The target is Transposase IS204/IS1001/IS1096/IS1165 DDE domain-containing protein, from bacteria.

Target sequence: MNASYASLIKECFPHAKLVVDRFHIVKHLIRSFEDIRLRVMKSFDRNDPIQAKHYRQVKALSRLLITRQDMLVYDKWTKWRNFGWAYLTESEVVERLLSTSDELRIAYAYY

Starting nanobody, numbered sequentially along the chain: DVQLVESGGGLVQPGGSLRLSCAASESIISLYPLAWYRQGPGEQRELVAVIRTRGGTNYADSVKGRFTISRDNAKNMVYLLMSNLRPEDTAVYYCNRGSFEPWGQGTQVTVSS

Backbone model:
């Protein structure tokens, strides 16, 4: 486990101690991100028009959500069909996806 | 949900420095990438700098080497340290979570002799 994960645990879990057991917890969280994305995606009520849109967005853009934050493009605007053809950067698209679920946002921050 | 308030702008001479502050309304800003944008007179809003949850940063080419973005998660603050300011840095500066509406009021930076 590299030092960047230990730093993230300390920052996001300020009352948690930096020990070997937390190291294993971080590895579990990273491995389970796709499982969390799938669970969140399936939790949307597709009979509700707003949640049906969230479902489609999280499903269609799953590869972007899996992309690490430091690989996201922050200074190139392109059109995105899933957001009404708005001109957005990849980072802005990810932010909109994460705004659909607090669980997804928390999981992504540790990924 | 998270509200971001910009401050620290002002009038400064070319070559001067300013530090902009972005105060967040919630204690969990460590979960968000945060960015500074700016909009000059008659110009489109442009990205200036971004800081990610894991600490990685990116800068617009026009400000590389002069501006530094940083964050203090314990204080729910993001900063933009601007050095060696130029007249073309004159703009309203905005803090945002990736061009997410609504935008704040911004803070005016004016670089003039």

Structures and outcomes alike are computed rather than measured, with each effect drawn from comparing predicted interfaces.

## Variant 1: Tyr32→Asp

Taken alone, Tyr32→Asp in the binder's CDR1 is predicted to weaken binding relative to the starting design. Neither version has a reliable placement on the target, so contacts cannot explain the loss. The starting sequence remains the working design.

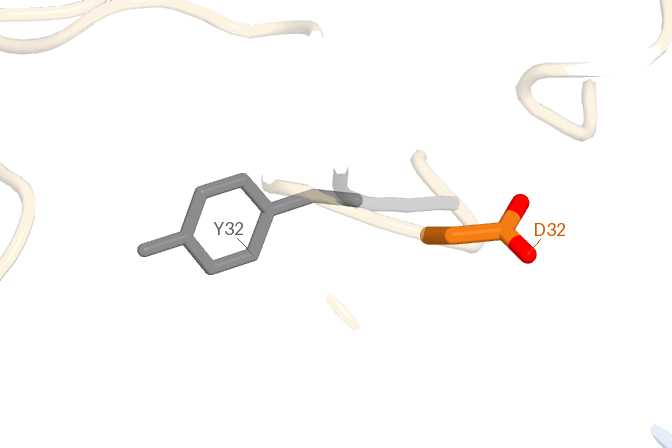
Tyr32→Asp, with the old side chain in gray overlaid on the new in orange, and no target residue (blue in close-ups) near enough to draw. These views use one predicted model apiece and draw its polar contacts as dashes; a bond that most other predictions lack is treated as absent in the text.

## Variant 2: Val50→Gly

Val50→Gly in CDR2 counts as a predicted loss for binding. The swap removes a small hydrophobic side chain, but the complex is uncertain before and after, leaving the cause open. Val50 stays.

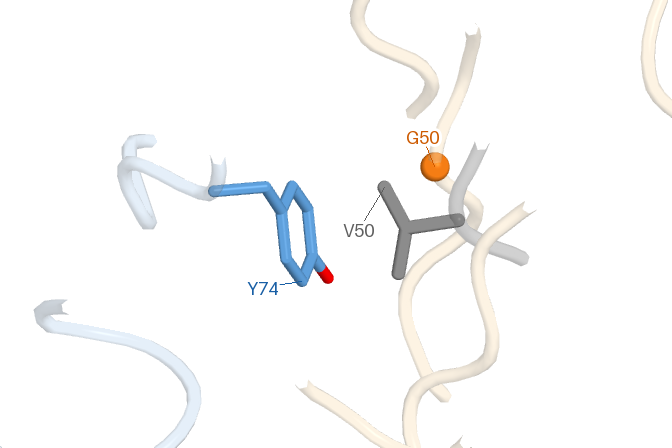
Val50→Gly with target Tyr74.

## Variant 3: Arg97→Gln

Predicted binding after Arg97→Gln in CDR3 is reduced. A positive charge is gone, though without a settled pose the loss cannot be tied to any contact. Arg97 stays.

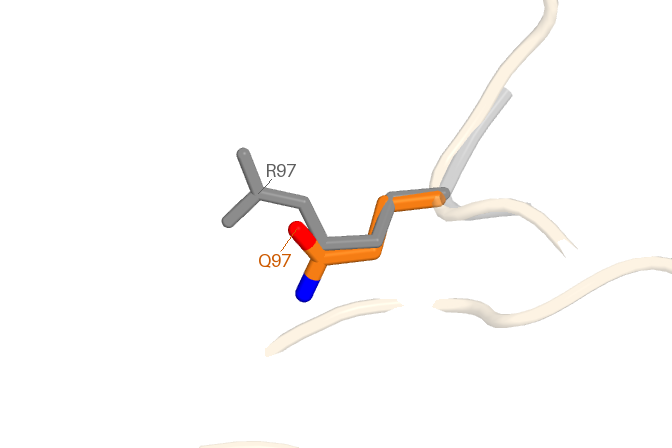
Arg97→Gln overlaid on the new pose, with no target residue near enough to draw.

## Variant 4: Phe100→Lys

Under Phe100→Lys in CDR3, modelled binding is better. The binder now takes a definite position, with Lys100 against target Glu92. A flexible, positive side chain plausibly suits this acidic stretch of helix better than an aromatic ring does. Lys100 enters the working design.

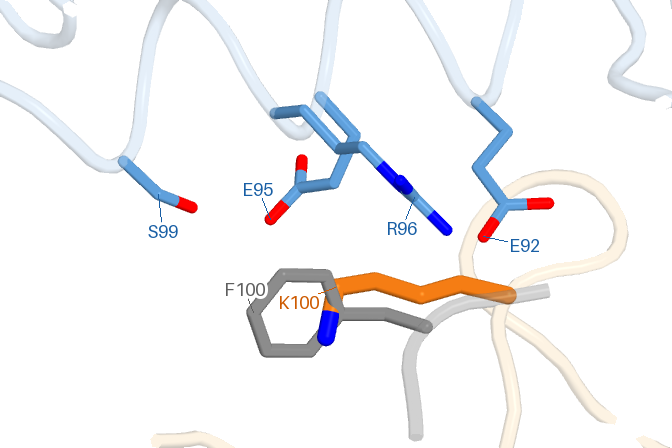
Phe100→Lys with target Glu92, Glu95, Arg96 and Ser99.

## Variant 5: Leu31→Val

The Leu31→Val variant, altered in CDR1, is expected to bind far less tightly than the working design. Leu31 rests against target Arg105 and Ile106, whereas valine leaves the binder without a dependable pose. The shorter side chain may be unable to reach that surface. Leu31 stays.

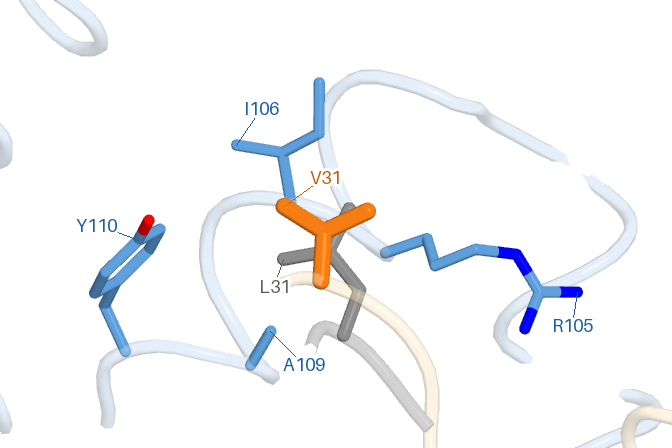
Leu31→Val with target Arg105, Ile106, Ala109 and Tyr110.

## Variant 6: Tyr32→Phe

Tyr32→Phe in CDR1 counts as a large predicted loss. Tyr32 lies against target Arg105, and with phenylalanine the placement becomes uncertain. Only the hydroxyl is removed, which suggests that it matters, although no modelled hydrogen bond explains why. Tyr32 stays.

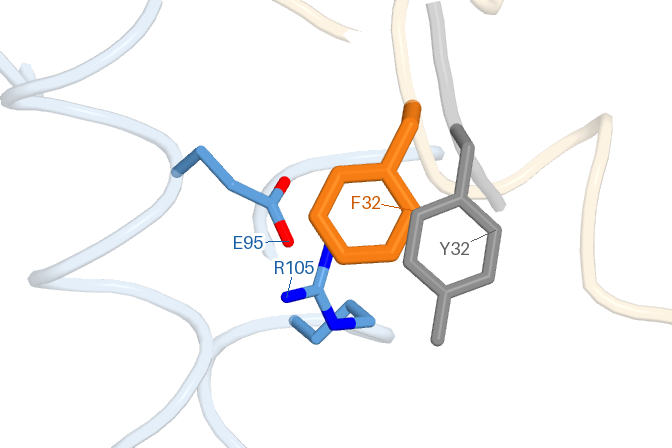
Tyr32→Phe overlaid on the earlier pose, with target Glu95 and Arg105.

## Variant 7: Ser30→Phe/Arg52→Asn

Predicted binding after Ser30→Phe/Arg52→Asn is improved. In CDR1, Ser30 has no consistent partner, while Phe30 meets target Cys12. In CDR2, Arg52 contacts target Asp70 and hydrogen-bonds to the backbone of target Leu72, while the smaller Asn52 sits against target Gln69.

The gain could come from added hydrophobic contact, a better fit for a short polar residue, or both, so neither swap gets sole credit. Both join the working design.

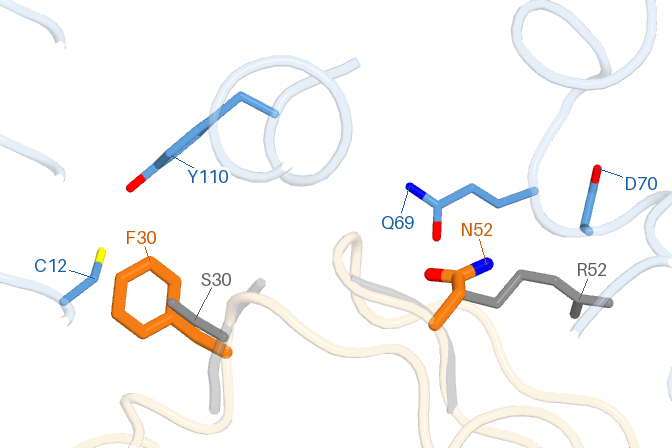
Ser30→Phe/Arg52→Asn overlaid on the new pose, with target Cys12, Gln69, Asp70 and Tyr110.

## Variant 8: Lys100→Leu

Under Lys100→Leu in CDR3, computed binding is much worse. Leucine contacts target Glu95 instead of Glu92, putting an uncharged side chain beside an acid, probably a poorer match.

Elsewhere, binder Phe30, Leu31 and Asn58 gain contacts with target Leu8, Phe13 and Tyr74, respectively. However, binder Ala35 and Tyr37 lose their hold on target Tyr74, and binder Arg54 leaves target Tyr110. Lys100 stays.

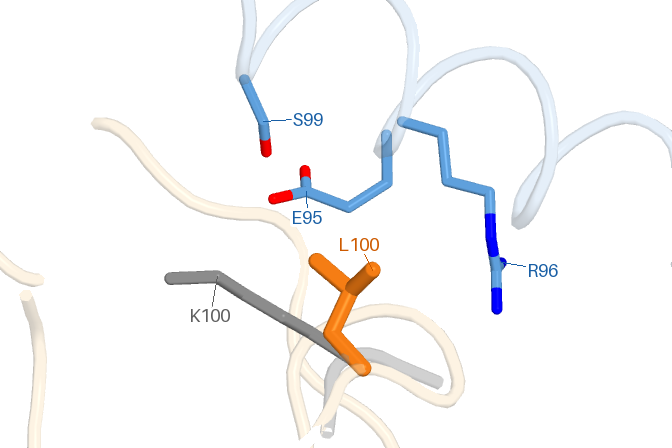
Lys100→Leu overlaid on the new pose, with target Glu95, Arg96 and Ser99.

## Variant 9: Gly98→Asn

Taken alone, Gly98→Asn in CDR3 is predicted to loosen binding. The glycine backbone hydrogen-bonds to target Thr89, Ser91 and Glu92, while asparagine bonds only to Ser91. The binder shifts, gaining a hydrogen bond from its Asn52 to target Asp70 but losing contacts with target Tyr74 and Asp75. A side chain here may obstruct the loop's close approach. Gly98 stays.

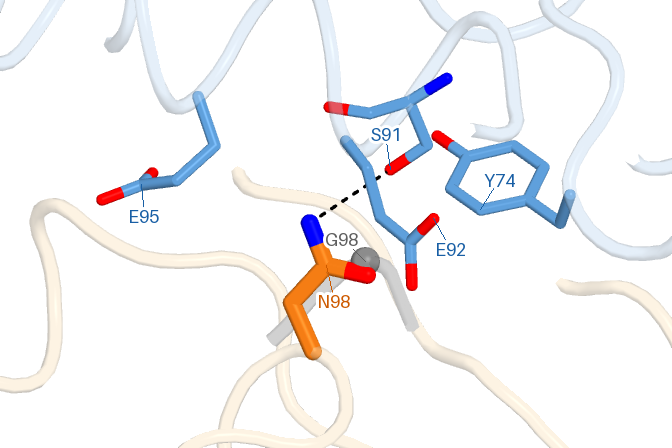
Gly98→Asn with target Tyr74, Ser91, Glu92 and Glu95.

## Variant 10: Gly98→Asn/Lys100→Phe

The CDR3 pair Gly98→Asn/Lys100→Phe comes out as a predicted loss. Asn98 again trades glycine's backbone bonds for contacts with target Ser91, and Phe100 lies on target Glu95 rather than Glu92. In the shifted pose, binder Ser99 gains a hydrogen bond to target Glu92, but contacts with target Tyr74 and Asp75 again disappear. Asn98 is unfavorable alone, so the share due to Phe100 is unclear. Neither swap is kept.

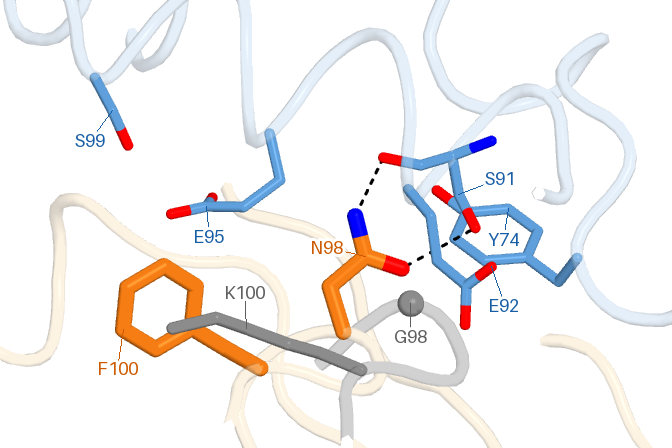
Gly98→Asn/Lys100→Phe with target Tyr74, Ser91, Glu92, Glu95 and Ser99.

## Variant 11: Tyr32→Gln

Modelled binding after Tyr32→Gln in CDR1 is sharply reduced. The ring that meets target Arg105 is gone, and no reliable pose remains. Since aspartate and phenylalanine also fare worse, this position seems to need both an aromatic ring and a polar tip. Tyr32 stays.

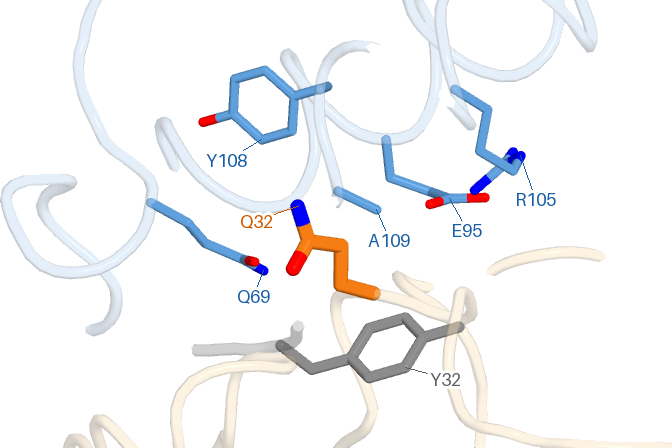
Tyr32→Gln with target Gln69, Glu95, Arg105, Tyr108 and Ala109.

## Variant 12: Arg54→Tyr

Under Arg54→Tyr in CDR2, predicted binding is far worse. Arg54 lies along target Tyr110 and Tyr111, whereas the variant cannot be placed with confidence. Arginine's flat, charged end often pairs well with aromatic rings, and a stiffer, neutral tyrosine may not reproduce that fit. Arg54 stays.

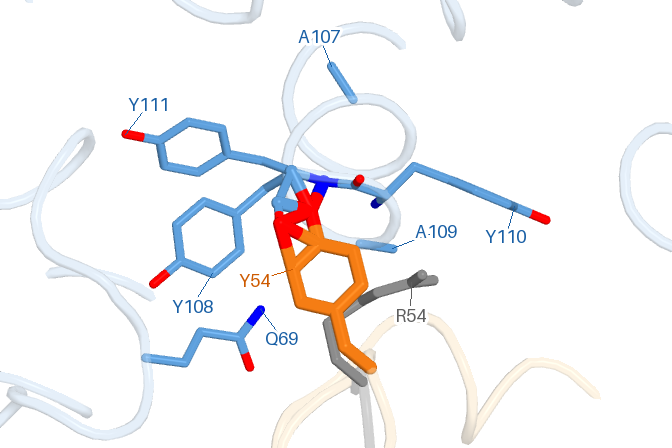
Arg54→Tyr with target Gln69, Ala107, Tyr108, Ala109, Tyr110 and Tyr111.

## Variant 13: Ile28→Arg/Leu31→Arg

The Ile28→Arg/Leu31→Arg variant is expected to bind much less tightly. In the working design's CDR1, Ile28 only grazes target Cys12, while Leu31 contacts target Arg105 and Ile106. With both arginines, the pose is unresolved. Positive charge beside target Arg105 is a plausible problem, but the swaps are not tested separately. Neither is kept.

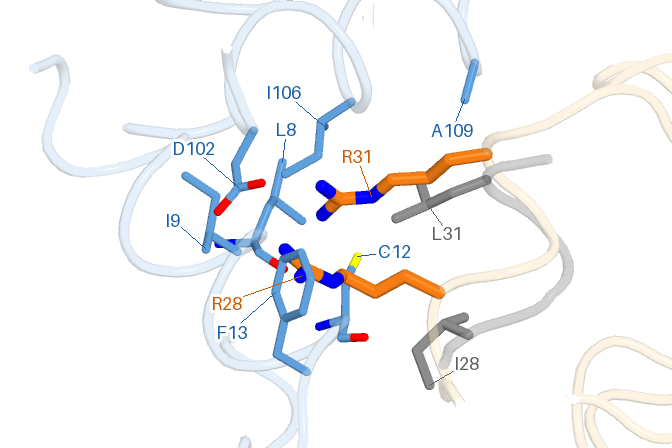
Ile28→Arg/Leu31→Arg overlaid on the earlier pose, with target Leu8, Ile9, Cys12, Phe13, Asp102, Ile106 and Ala109.

## Variant 14: Arg97→Asn/Ser99→Ile

Arg97→Asn/Ser99→Ile in CDR3 amounts to a heavy predicted loss. Binder Arg97 forms a salt bridge with target Glu95, despite sitting near the positive target Arg105. Binder Ser99 touches target Trp77 and hydrogen-bonds to target Thr89. The variant has no trustworthy pose, perhaps because it gives up the charge, the hydroxyl or both. Neither swap is kept.

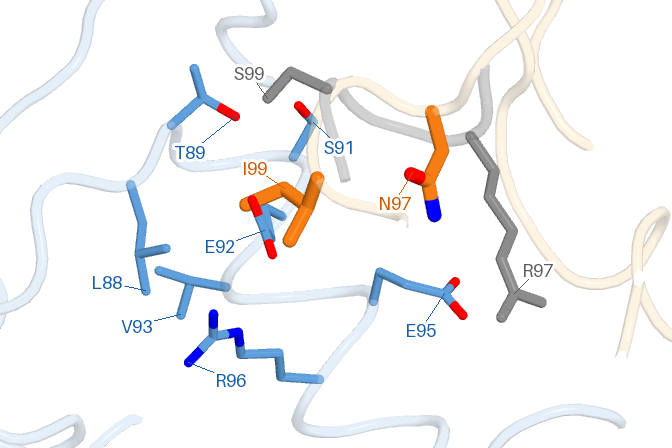
Arg97→Asn/Ser99→Ile overlaid on the earlier pose, with target residues including Thr89, Ser91, Glu92, Glu95 and Arg96.

## Variant 15: Pro33→Thr

Predicted binding after Pro33→Thr in CDR1 is greatly improved. Proline only brushes target Gln69 and Tyr74, and threonine adds just a light touch on target Ser91, so local contacts explain little.

The binder as a whole moves, however. Its Leu47 switches from target Tyr74 to Trp77, and its Ala35 and Tyr37 release Tyr74. That target tyrosine now hydrogen-bonds to binder Asn52 and rests against binder Asn58. Removing proline's backbone constraint may permit this rearrangement. Thr33 joins the working design.

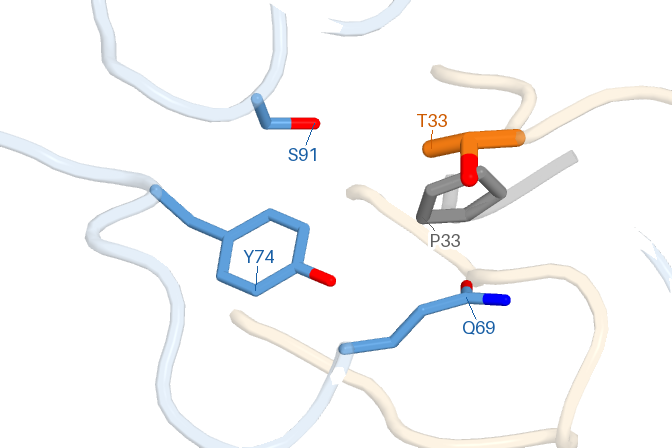
Pro33→Thr with target Gln69, Tyr74 and Ser91.

## Variant 16: Thr57→Pro

Under Thr57→Pro in CDR2, computed binding is essentially unaffected. Neither residue makes a lasting contact with the target, which probably explains the tolerance. The working design keeps Thr57.

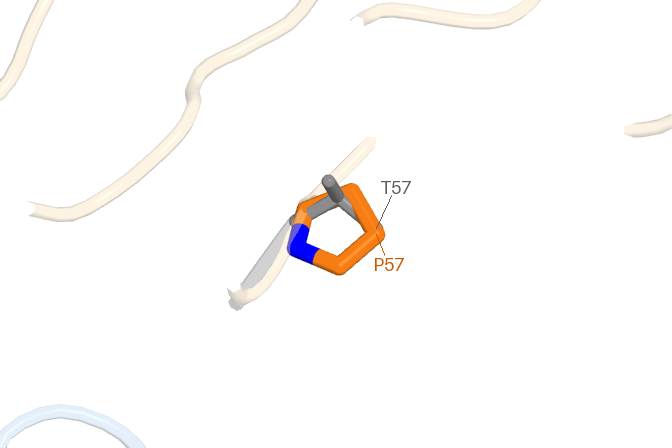
Thr57→Pro, with no target residue near enough to draw.

## Variant 17: Asn52→Tyr

Taken alone, Asn52→Tyr in CDR2 is predicted to weaken binding greatly. Asn52 touches target Gln69 and hydrogen-bonds to target Tyr74. Tyrosine spreads across target Gln69, Asp70 and Tyr74 but lacks that bond.

The pose also moves, costing binder Arg97 its packing against target Glu95, and binder Gly98 and Ser99 their backbone bonds to target Arg96. Extra bulk in CDR2 may lever CDR3 away. Asn52 stays.

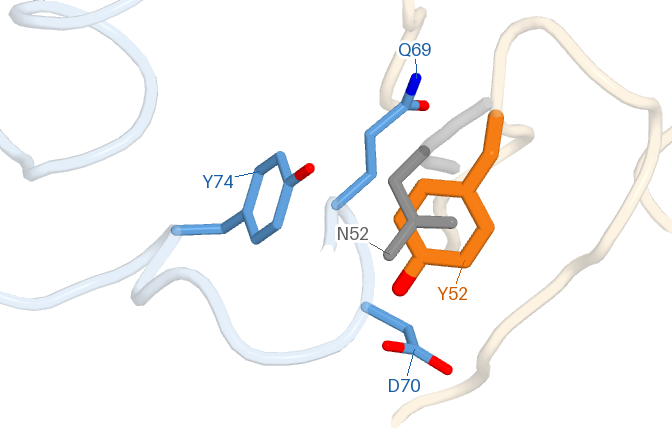
Asn52→Tyr with target Gln69, Asp70 and Tyr74.

## What the predictions favor

The best design overall carries Ser30→Phe/Pro33→Thr/Arg52→Asn/Phe100→Lys. Its interface is modelled with confidence, and its predicted binding is far better than that of the starting design.

Final sequence: DVQLVESGGGLVQPGGSLRLSCAASESIIFLYTLAWYRQGPGEQRELVAVINTRGGTNYADSVKGRFTISRDNAKNMVYLLMSNLRPEDTAVYYCNRGSKEPWGQGTQVTVSS

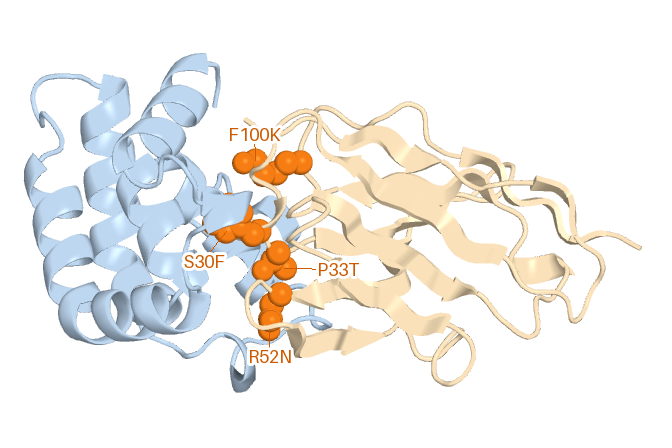
The final complex, with the target in pale blue, the binder in pale orange and the changed side chains as orange spheres.

In CDR3, the predictions favor positive side chains around a compact turn. Binder Arg97 and Lys100 both form salt bridges with target Glu95, while the backbones of binder Gly98 and Ser99 hydrogen-bond to target Arg96.

In CDR1, they favor leucine at 31 against target Arg105 and Ile106, tyrosine at 32 against target Arg105, and threonine over proline at 33. Binder Phe30 ends up on target Tyr110, though its individual contribution is untested.

In CDR2, they favor a small polar residue at 52 for target Gln69 and Tyr74, and arginine at 54, which bonds to the backbone of target Tyr111. Binder Thr53 adds hydrogen bonds to target Gln69 and Ala109, and binder Val50 and Asn58 lie against target Tyr74.

The changes to avoid, by these predictions, are hydrophobic residues at binder position 100, asparagine at 98, a bulky ring at 52, a shorter side chain at 31, and replacement of Tyr32, Arg54 or Arg97.